User: The target is a YjcQ family protein from Bacillota.

Target sequence: MAKNDYYTVVYYVLSYLYECLKAGQKPKREILDLSTYPEKISDEYLIYIYKNLTNDKYLDGITFVSLPRLGIDKNLEYFKNYEDAVITPKGIEFLQENSLMRKAYDIVKDFKPW

Starting minibinder: NEGDLTPEEKLERIRELFKFNELYLEYIEMKLAKGPDGISPEEIREDLRNIRENFRVIQSLMRRYLASQ

The two are predicted to dock like this:
């Protein structure tokens, strides 16, 4: 499983939020926006991942922004307020029950910045 | 389509366009904070073009609003 695999990035995000929750600590934007990630993650892929995590109710608290662009039908999209992110009980259950999370752990443990 | 707006709708549209420009500026700052390898000058120029056009529309709406008072 690659570092940029969907479930590797999901594990990175949710496991970090879970550690923040247990410690009573606000998450850092640069970890959640993947600025510190060892491989470059495209903005489109980052948005896709966070849309799924939000829609599946694995996390709450971040804000989706959609801006019209002149002469372009597709809006500019991004997330903000990453410091307000919190993992949900459904997200915790997913971390513990999904069979790919063990493989993701083995990859992420070597580069996680927390 | 802007010509159909009531004075109250003109003010609402002006407020909305200012908000869009605040968000565009915030977005540019976020991209710059990710470092030089992630920066596309063409994308930033397009974002700036959208900001400038929104200011032009605001200016036009303000003139029409004031003319209607």
């Amino acid at each position: 499983m690659a570092k940029n695999d969907y479930y590797t990035v999901v594990y990175y995000v949710l496991s970090y939020l879970y550690e923040c929750l247990k410690a009573g600590q606000k998450p850092k934007r640069e970890i959640l926006d993947l600025s510190t990630y060892p491989e470059k993650i495209s903005d489109e892929y980052l948005i896709y991942i966070y849309k799924n995590l939000t829609n599946d109710k694995y996390l709450d608290g971040i804000t989706f922004v959609s801006l019209p662009r002149l002469g372009i039908d597709k809006n500019l999209e991004y997330f903000k307020n990453y410091e307000d992110a919190v993992i949900t009980p459904k997200g915790i259950e997913f971390l513990q029950e999904n069979s790919l999370m063990r493989k993701a752990y083995d990859i992420v443990k070597d580069f996680k910045p927390w | 389509n802007e010509g159909d707006l009531t004075p109250e709708e003109k003010l609402e549209r002006i407020r909305e366009l200012f908000k869009f420009n605040e968000l565009y500026l915030e977005y540019i700052e976020m991209k710059l904070a990710k470092g030089p390898d992630g920066i596309s000058p063409e994308e930033i120029r397009e974002d700036l073009r959208n900001i400038r056009e929104n200011f032009r529309v605001i200016q036009s709406l303000m003139r029409r609003y004031l003319a209607s008072q």

Advisor: All the structures and binding effects discussed here are computed predictions, not measurements.

User: The first candidate changes the binder's Glu26 to Trp and Glu46 to Leu. Glu26, in helix 1, lies against target Lys80 and forms a salt bridge with it; Glu46, in helix 2, grazes target Ile72. What happens?

Advisor: Predicted binding is greatly reduced, so the starting design remains the template. No reliable bound arrangement emerges. Tryptophan cannot supply the negative charge that paired with the lysine, a plausible cause, though Leu46 may contribute.

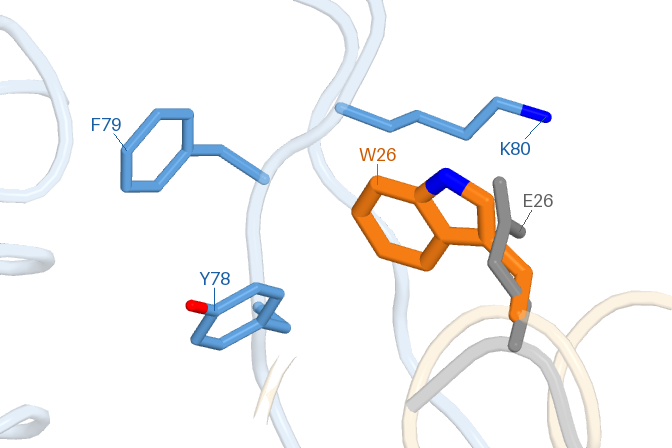
Glu26 to Trp near target Tyr78, Phe79 and Lys80, with the old side chain gray, the new one orange and target residues blue. Each close-up shows one of several predicted models, with close polar atoms joined by dashes; the text follows the consensus of the predictions, so the two can differ.

User: What about Glu26 to Asp, Tyr27 to Glu and Lys34 to Asn, all in helix 1? Glu26 pairs with target Lys80, Tyr27 rests on target Leu76 and Tyr78, and Lys34 skims target Asp33.

Advisor: This is a far poorer predicted binder, with an uncertain placement. Aspartate keeps the charge at 26, so I suspect position 27 more: glutamate puts a charge where a ring covered largely nonpolar surface.

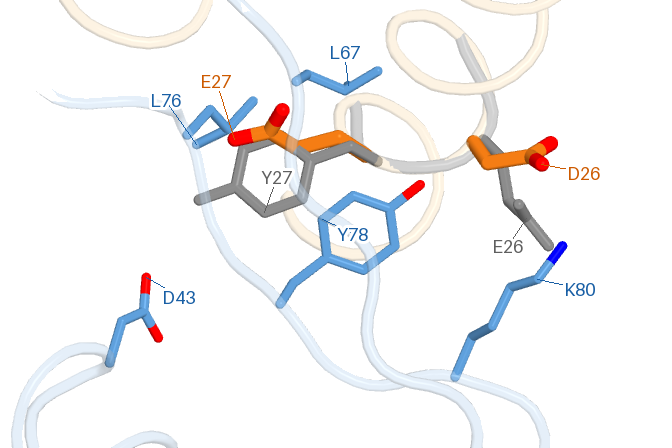
Tyr27 to Glu and Glu26 to Asp, overlaid on the template's pose near target Leu76, Tyr78 and Lys80.

User: And Tyr27 to Ile with Glu53 to Asn? The tyrosine contacts target Leu76 and Tyr78, while Glu53, in helix 2, leans on target Leu70.

Advisor: The modelled interaction gets weaker. Both new residues keep the same partners, but these smaller side chains may cover them less fully. Either change could be responsible.

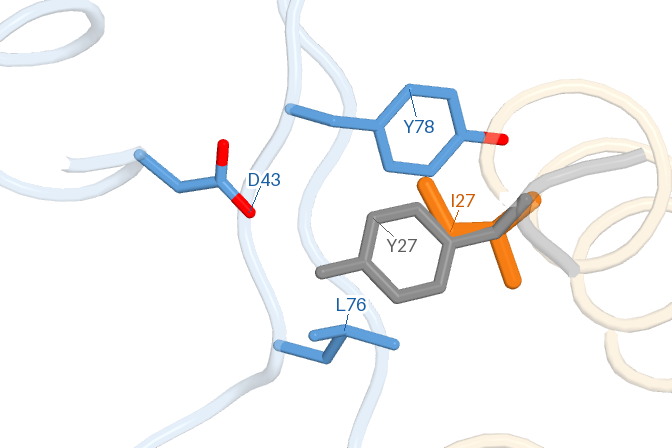
Tyr27 to Ile beside target Asp43, Leu76 and Tyr78.

User: Next come Tyr24 to Arg, Arg49 to Leu and Glu53 to Asp. Tyr24, in helix 1, sits against target Leu67 and Leu76 and hydrogen-bonds to the backbone of target Pro68. At target Leu70, Arg49 makes slight contact and Glu53 fuller contact.

Advisor: Together they are predicted to diminish binding, and the binder's position becomes unclear. A charged arginine probably suits the two leucines less than a ring does, although the other changes may matter too.

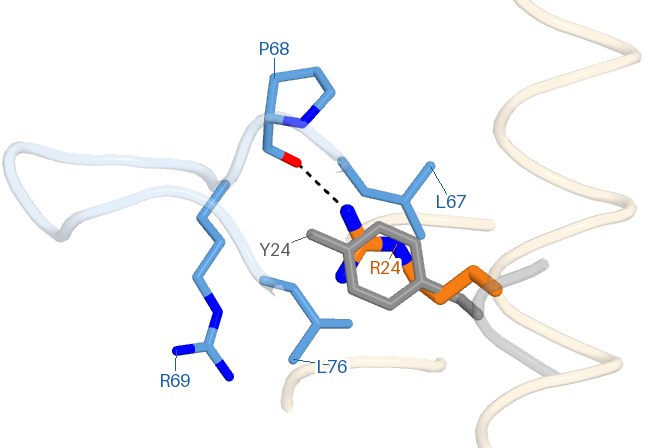
Tyr24 to Arg among target Leu67, Pro68, Arg69 and Leu76.

User: How do Lys34 to Met and Gly38 to Ala fare? Lys34 only brushes target Asp33, and Gly38, in the binder's loop, has no lasting target contact.

Advisor: They give a better predicted binder, which becomes the template. Met34 settles against target Asp33 and Ser35, while Ala38 makes no steady contact. The flexible, uncharged methionine may fit this edge more snugly, or alanine may stiffen the loop.

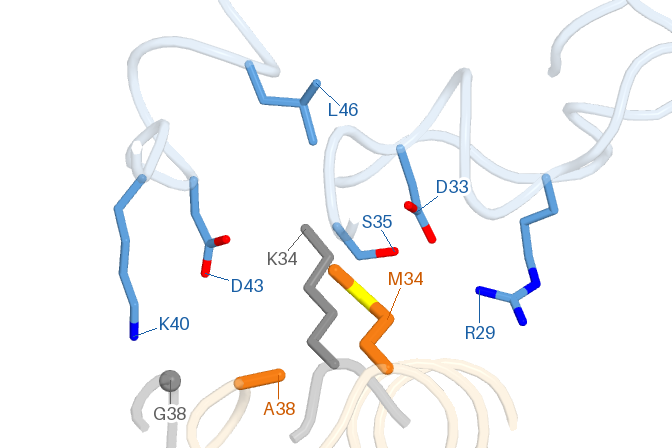
Lys34 to Met and Gly38 to Ala, with target Arg29, Asp33, Ser35 and Lys40 nearby.

User: Consider Lys10 to Leu and Glu53 to Leu. Lys10, in helix 1, has no steady partner on the target; Glu53 touches target Leu70.

Advisor: The pair is predicted to be very harmful. Leu53 still meets target Leu70 and Leu10 stays out of the interface, so the contacts don't explain the loss. A nonpolar neighbor evidently does not guarantee that a leucine will help.

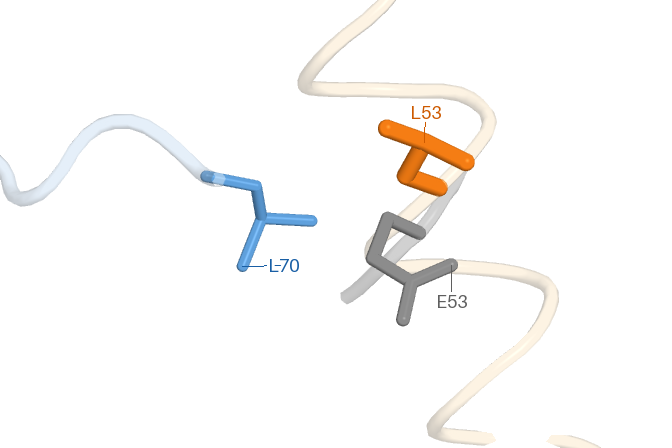
Glu53 to Leu next to target Leu70.

User: What about Phe20 to Tyr and Tyr24 to Phe? Phe20, in helix 1, covers target Leu67 and Pro68. Tyr24 contacts target Leu67 and Leu76 and hydrogen-bonds to the Pro68 backbone.

Advisor: Predicted binding is essentially unchanged, and the template stays. Tyr20 keeps both partners. Phe24 loses the hydrogen bond but retains the leucines and adds target Arg69, while binder Glu26 gains a hydrogen bond to target Tyr78. The ring at 24 seems more important than its hydroxyl.

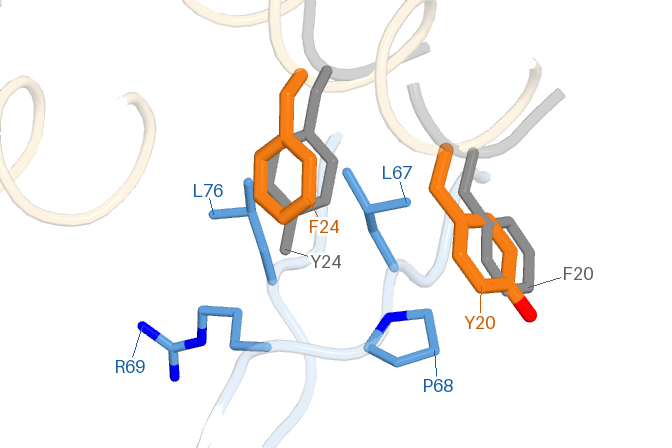
Tyr24 to Phe and Phe20 to Tyr around target Leu67, Pro68, Arg69 and Leu76.

User: Now take Glu26 to Gln, Glu43 to Asp and Asn50 to Gly. Glu26 bridges to target Lys80. In helix 2, Glu43 grazes target Leu76, and Asn50 lies against target Leu70 and hydrogen-bonds to its backbone.

Advisor: The modelled interaction gets much weaker, with no dependable docking. Glutamine cannot form a salt bridge, and glycine has no side chain to hydrogen-bond and can loosen a helix. Two polar anchors are probably lost at once.

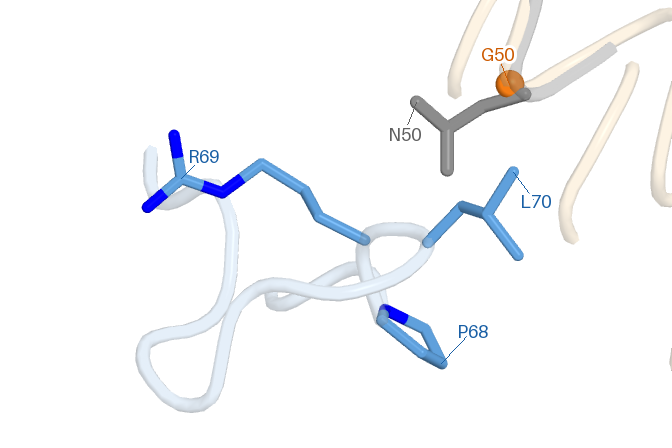
Asn50 to Gly, overlaid on the template's pose near target Pro68, Arg69 and Leu70.

User: And Met34 to Ile with Asp37 to Ser? Met34 rests on target Asp33 and Ser35; Asp37, in the loop, just reaches target Lys40.

Advisor: Predicted binding is reduced. Ile34 only skims target Arg29, Asp33 and Ser35, perhaps because its shorter, branched side chain lacks methionine's reach. Ser37 still brushes the lysine but offers it no opposite charge.

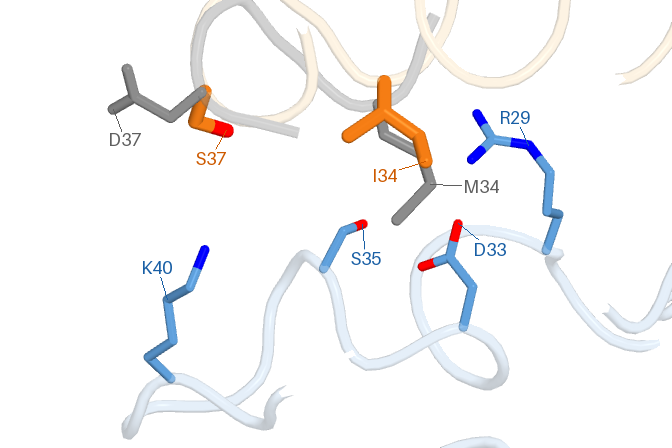
Met34 to Ile and Asp37 to Ser near target Arg29, Asp33, Ser35 and Lys40.

User: Suppose we change Glu26 to Gln, Tyr27 to Glu and Met34 to Asp. On the target, these contact Lys80, the Leu76 and Tyr78 pair, and Asp33 and Ser35, respectively.

Advisor: That is predicted to diminish binding severely, and no trustworthy complex results. Each change is suspect: the salt bridge loses its acid, a charge replaces the ring, and Asp34 could repel target Asp33.

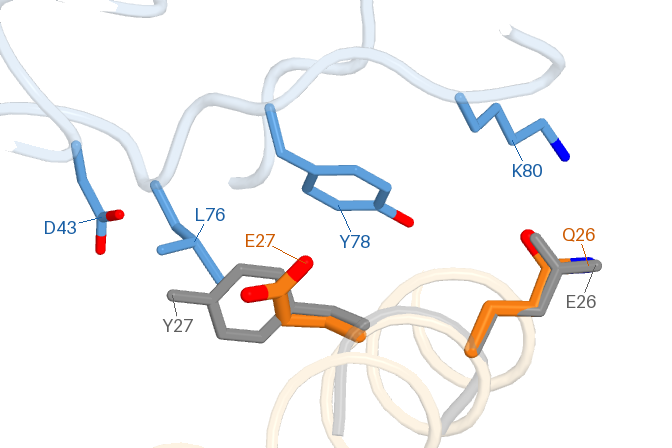
Tyr27 to Glu and Glu26 to Gln, overlaid on the template's pose near target Leu76, Tyr78 and Lys80.

User: What of Leu23 to Phe and Glu43 to Arg? Leu23, in helix 1, nestles against target Val65 and Leu67, with a backbone hydrogen bond to target Tyr78. Glu43 lightly touches target Leu76.

Advisor: The result is a much poorer predicted binder. Phe23 keeps those contacts, but Arg43 comes close to target Arg69, and binder Met34 loses contact with target Asp33. Repulsion between the arginines is a likely cost, and the bulkier ring may also shift the helix.

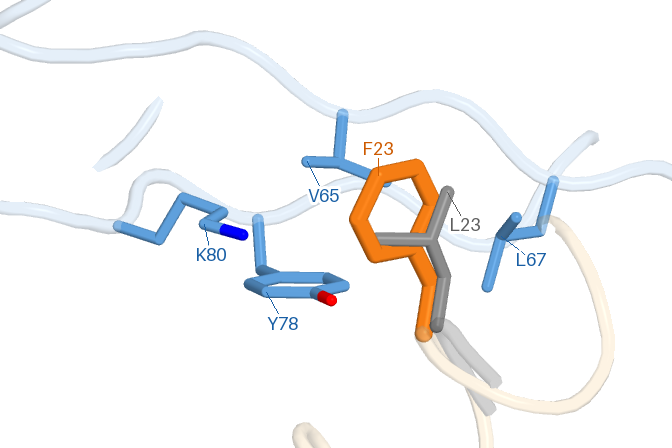
Leu23 to Phe beside target Val65, Leu67, Tyr78 and Lys80.

User: How about Glu26 to Asp with Leu66 to Ala? Glu26 forms the salt bridge to target Lys80, and Leu66, late in helix 2, has no steady target contact.

Advisor: Predicted binding is improved, and this becomes the template. Asp26 keeps the salt bridge, and Ala66 stays off the target. The shorter acid may hold the pair with less flexibility, though alanine could contribute indirectly. This also suggests that Asp26 is not the main problem in the second candidate.

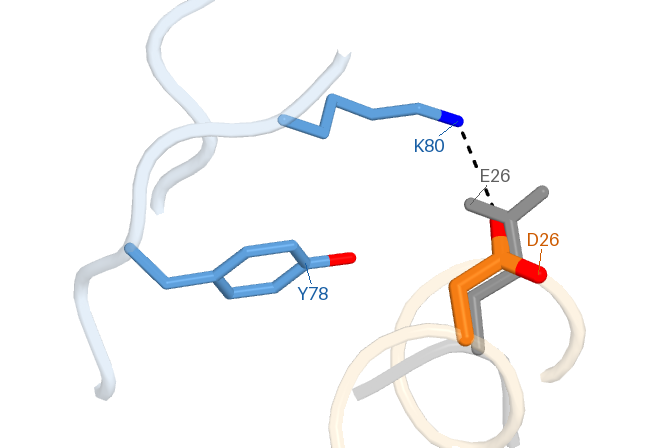
Glu26 to Asp near target Tyr78 and Lys80.

User: Next are Met30 to Arg, Arg49 to Tyr and Asn50 to Ala. Met30, in helix 1, lies on target Tyr78. Arg49 skims target Leu70, while Asn50 touches it and hydrogen-bonds to its backbone.

Advisor: These are predicted to be very harmful, leaving the binding mode unresolved. Alanine's side chain cannot hydrogen-bond, and arginine brings a charge to a nonpolar contact near target Arg29. The blame cannot be divided among the three.

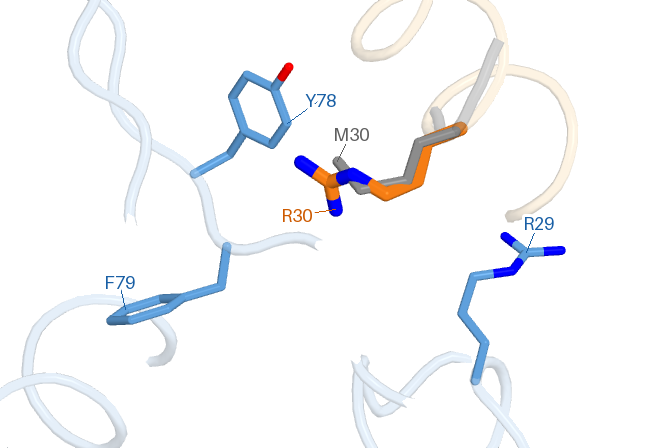
Met30 to Arg near target Arg29, Tyr78 and Phe79.

User: And Phe20 to Asn, Tyr24 to Phe and Asn50 to Ser? Phe20 covers target Leu67 and Pro68. Tyr24 contacts target Leu67 and Leu76, and Asn50 target Leu70; they hydrogen-bond to the Pro68 and Leu70 backbones, respectively.

Advisor: The modelled interaction gets stronger, making this the template. Asn20 touches only Leu67, and Phe24 trades its hydrogen bond for contact with target Arg69 while keeping both leucines. Ser50 lies less against Leu70 but preserves the hydrogen bond, which glycine and alanine side chains cannot offer. Since Phe24 brings no net gain alongside Tyr20, the benefit may come from Asn20, Ser50 or the combination.

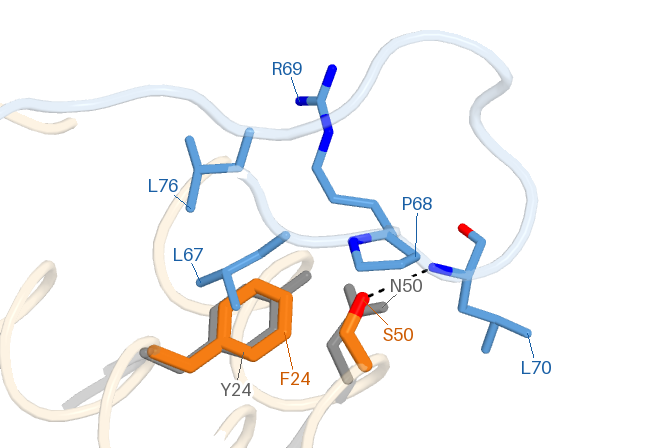
Tyr24 to Phe and Asn50 to Ser around target Leu67, Arg69, Leu70 and Leu76.

User: What about Arg45 to Ala, Gln59 to Arg and Arg64 to Gln? All are in helix 2, without lasting target contacts.

Advisor: They are predicted to be harmless but bring no clear gain, so the template stays. The new residues also miss the target, which probably explains the tolerance.

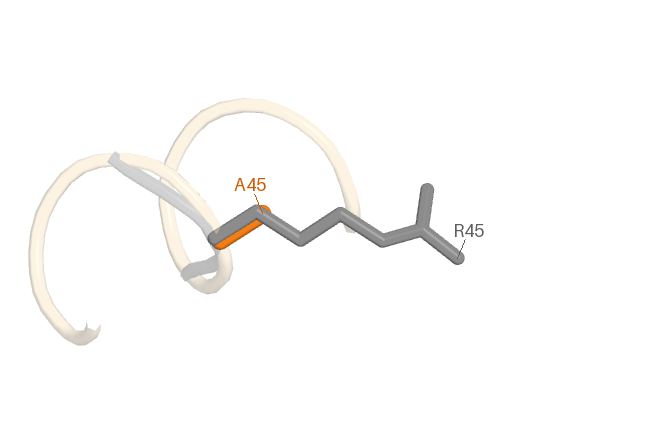
Arg45 to Ala, with no target residue close enough to show.

User: And Arg45 to Ala paired with Arg56 to Glu? Neither of these helix 2 arginines steadily touches the target.

Advisor: This time predicted binding is reduced. Neither replacement contacts the target, so the interface offers no explanation. Because Ala45 is tolerated in the previous candidate, Glu56 is the likelier cause, perhaps through the binder's overall charge or helix stability.

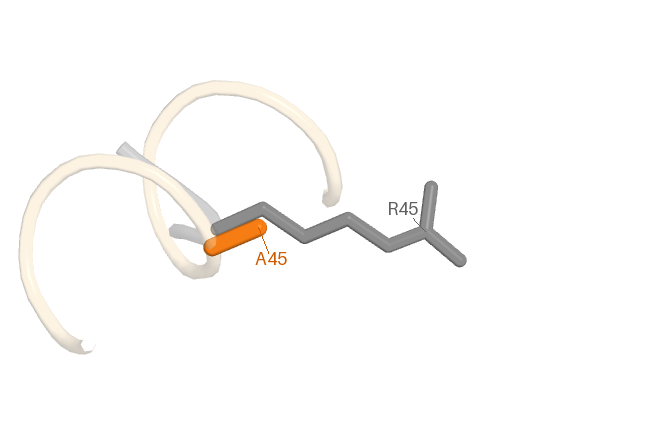
The Arg45 to Ala site, with no target residues in range.

User: What happens with Asp26 to Gln and Tyr27 to Ile? Asp26 pairs with target Lys80, and Tyr27 rests on target Leu76 and Tyr78.

Advisor: The modelled interaction gets far weaker, and the binder has no well-defined placement. Ile27 keeps its contacts in the third candidate, where 26 is still acidic, so losing the salt bridge probably deepens the damage.

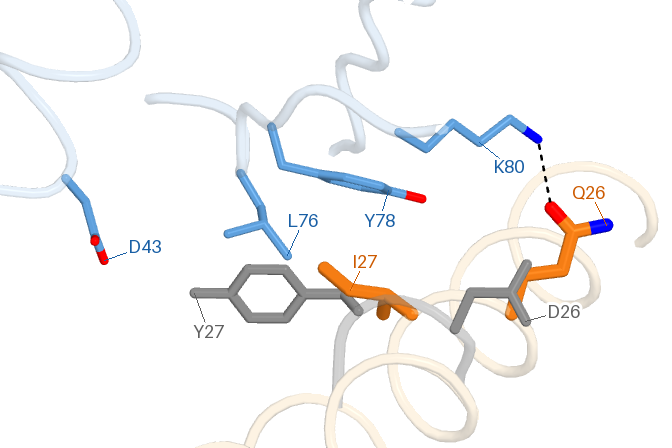
Tyr27 to Ile and Asp26 to Gln near target Leu76, Tyr78 and Lys80.

User: Which design is best overall?

Advisor: The current template, a far better predicted binder than the start. It carries Phe20 to Asn, Tyr24 to Phe, Glu26 to Asp, Lys34 to Met, Gly38 to Ala, Asn50 to Ser and Leu66 to Ala, and its interface is confidently modelled.

Final sequence: NEGDLTPEEKLERIRELFKNNELFLDYIEMKLAMGPDAISPEEIREDLRSIRENFRVIQSLMRRYAASQ

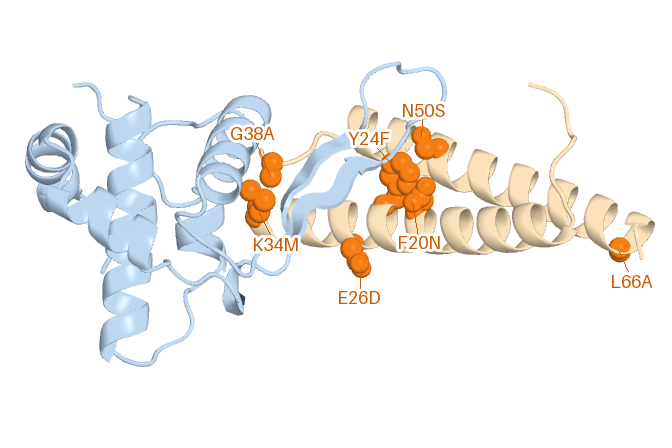
The final complex, with the target pale blue, the binder pale orange and changed side chains as orange spheres.

User: What does this target want from a binder?

Advisor: The predictions favor a largely nonpolar face on helix 1: Leu23 against target Val65 and Leu67, an aromatic ring at 24 against target Leu67 and Leu76, Tyr27 on target Leu76 and Tyr78, and Met30 on target Tyr78. Met34 extends this face to target Asp33, and position 20 needs no ring.

Polar anchors complete the interface. The predictions favor an acid at 26 for target Lys80, and a hydrogen-bonding side chain at 50, such as serine, for the target's Leu70 backbone. Binder Lys31, never varied, pairs with target Asp43, and every candidate replacing Glu53, beside target Leu70, fares worse.

Although the changes always come in groups, the predictions argue against neutralizing 26, shrinking 27, charging 24, 27 or 30, using glycine or alanine at 50, and placing a positive charge at binder position 43, near target Arg69.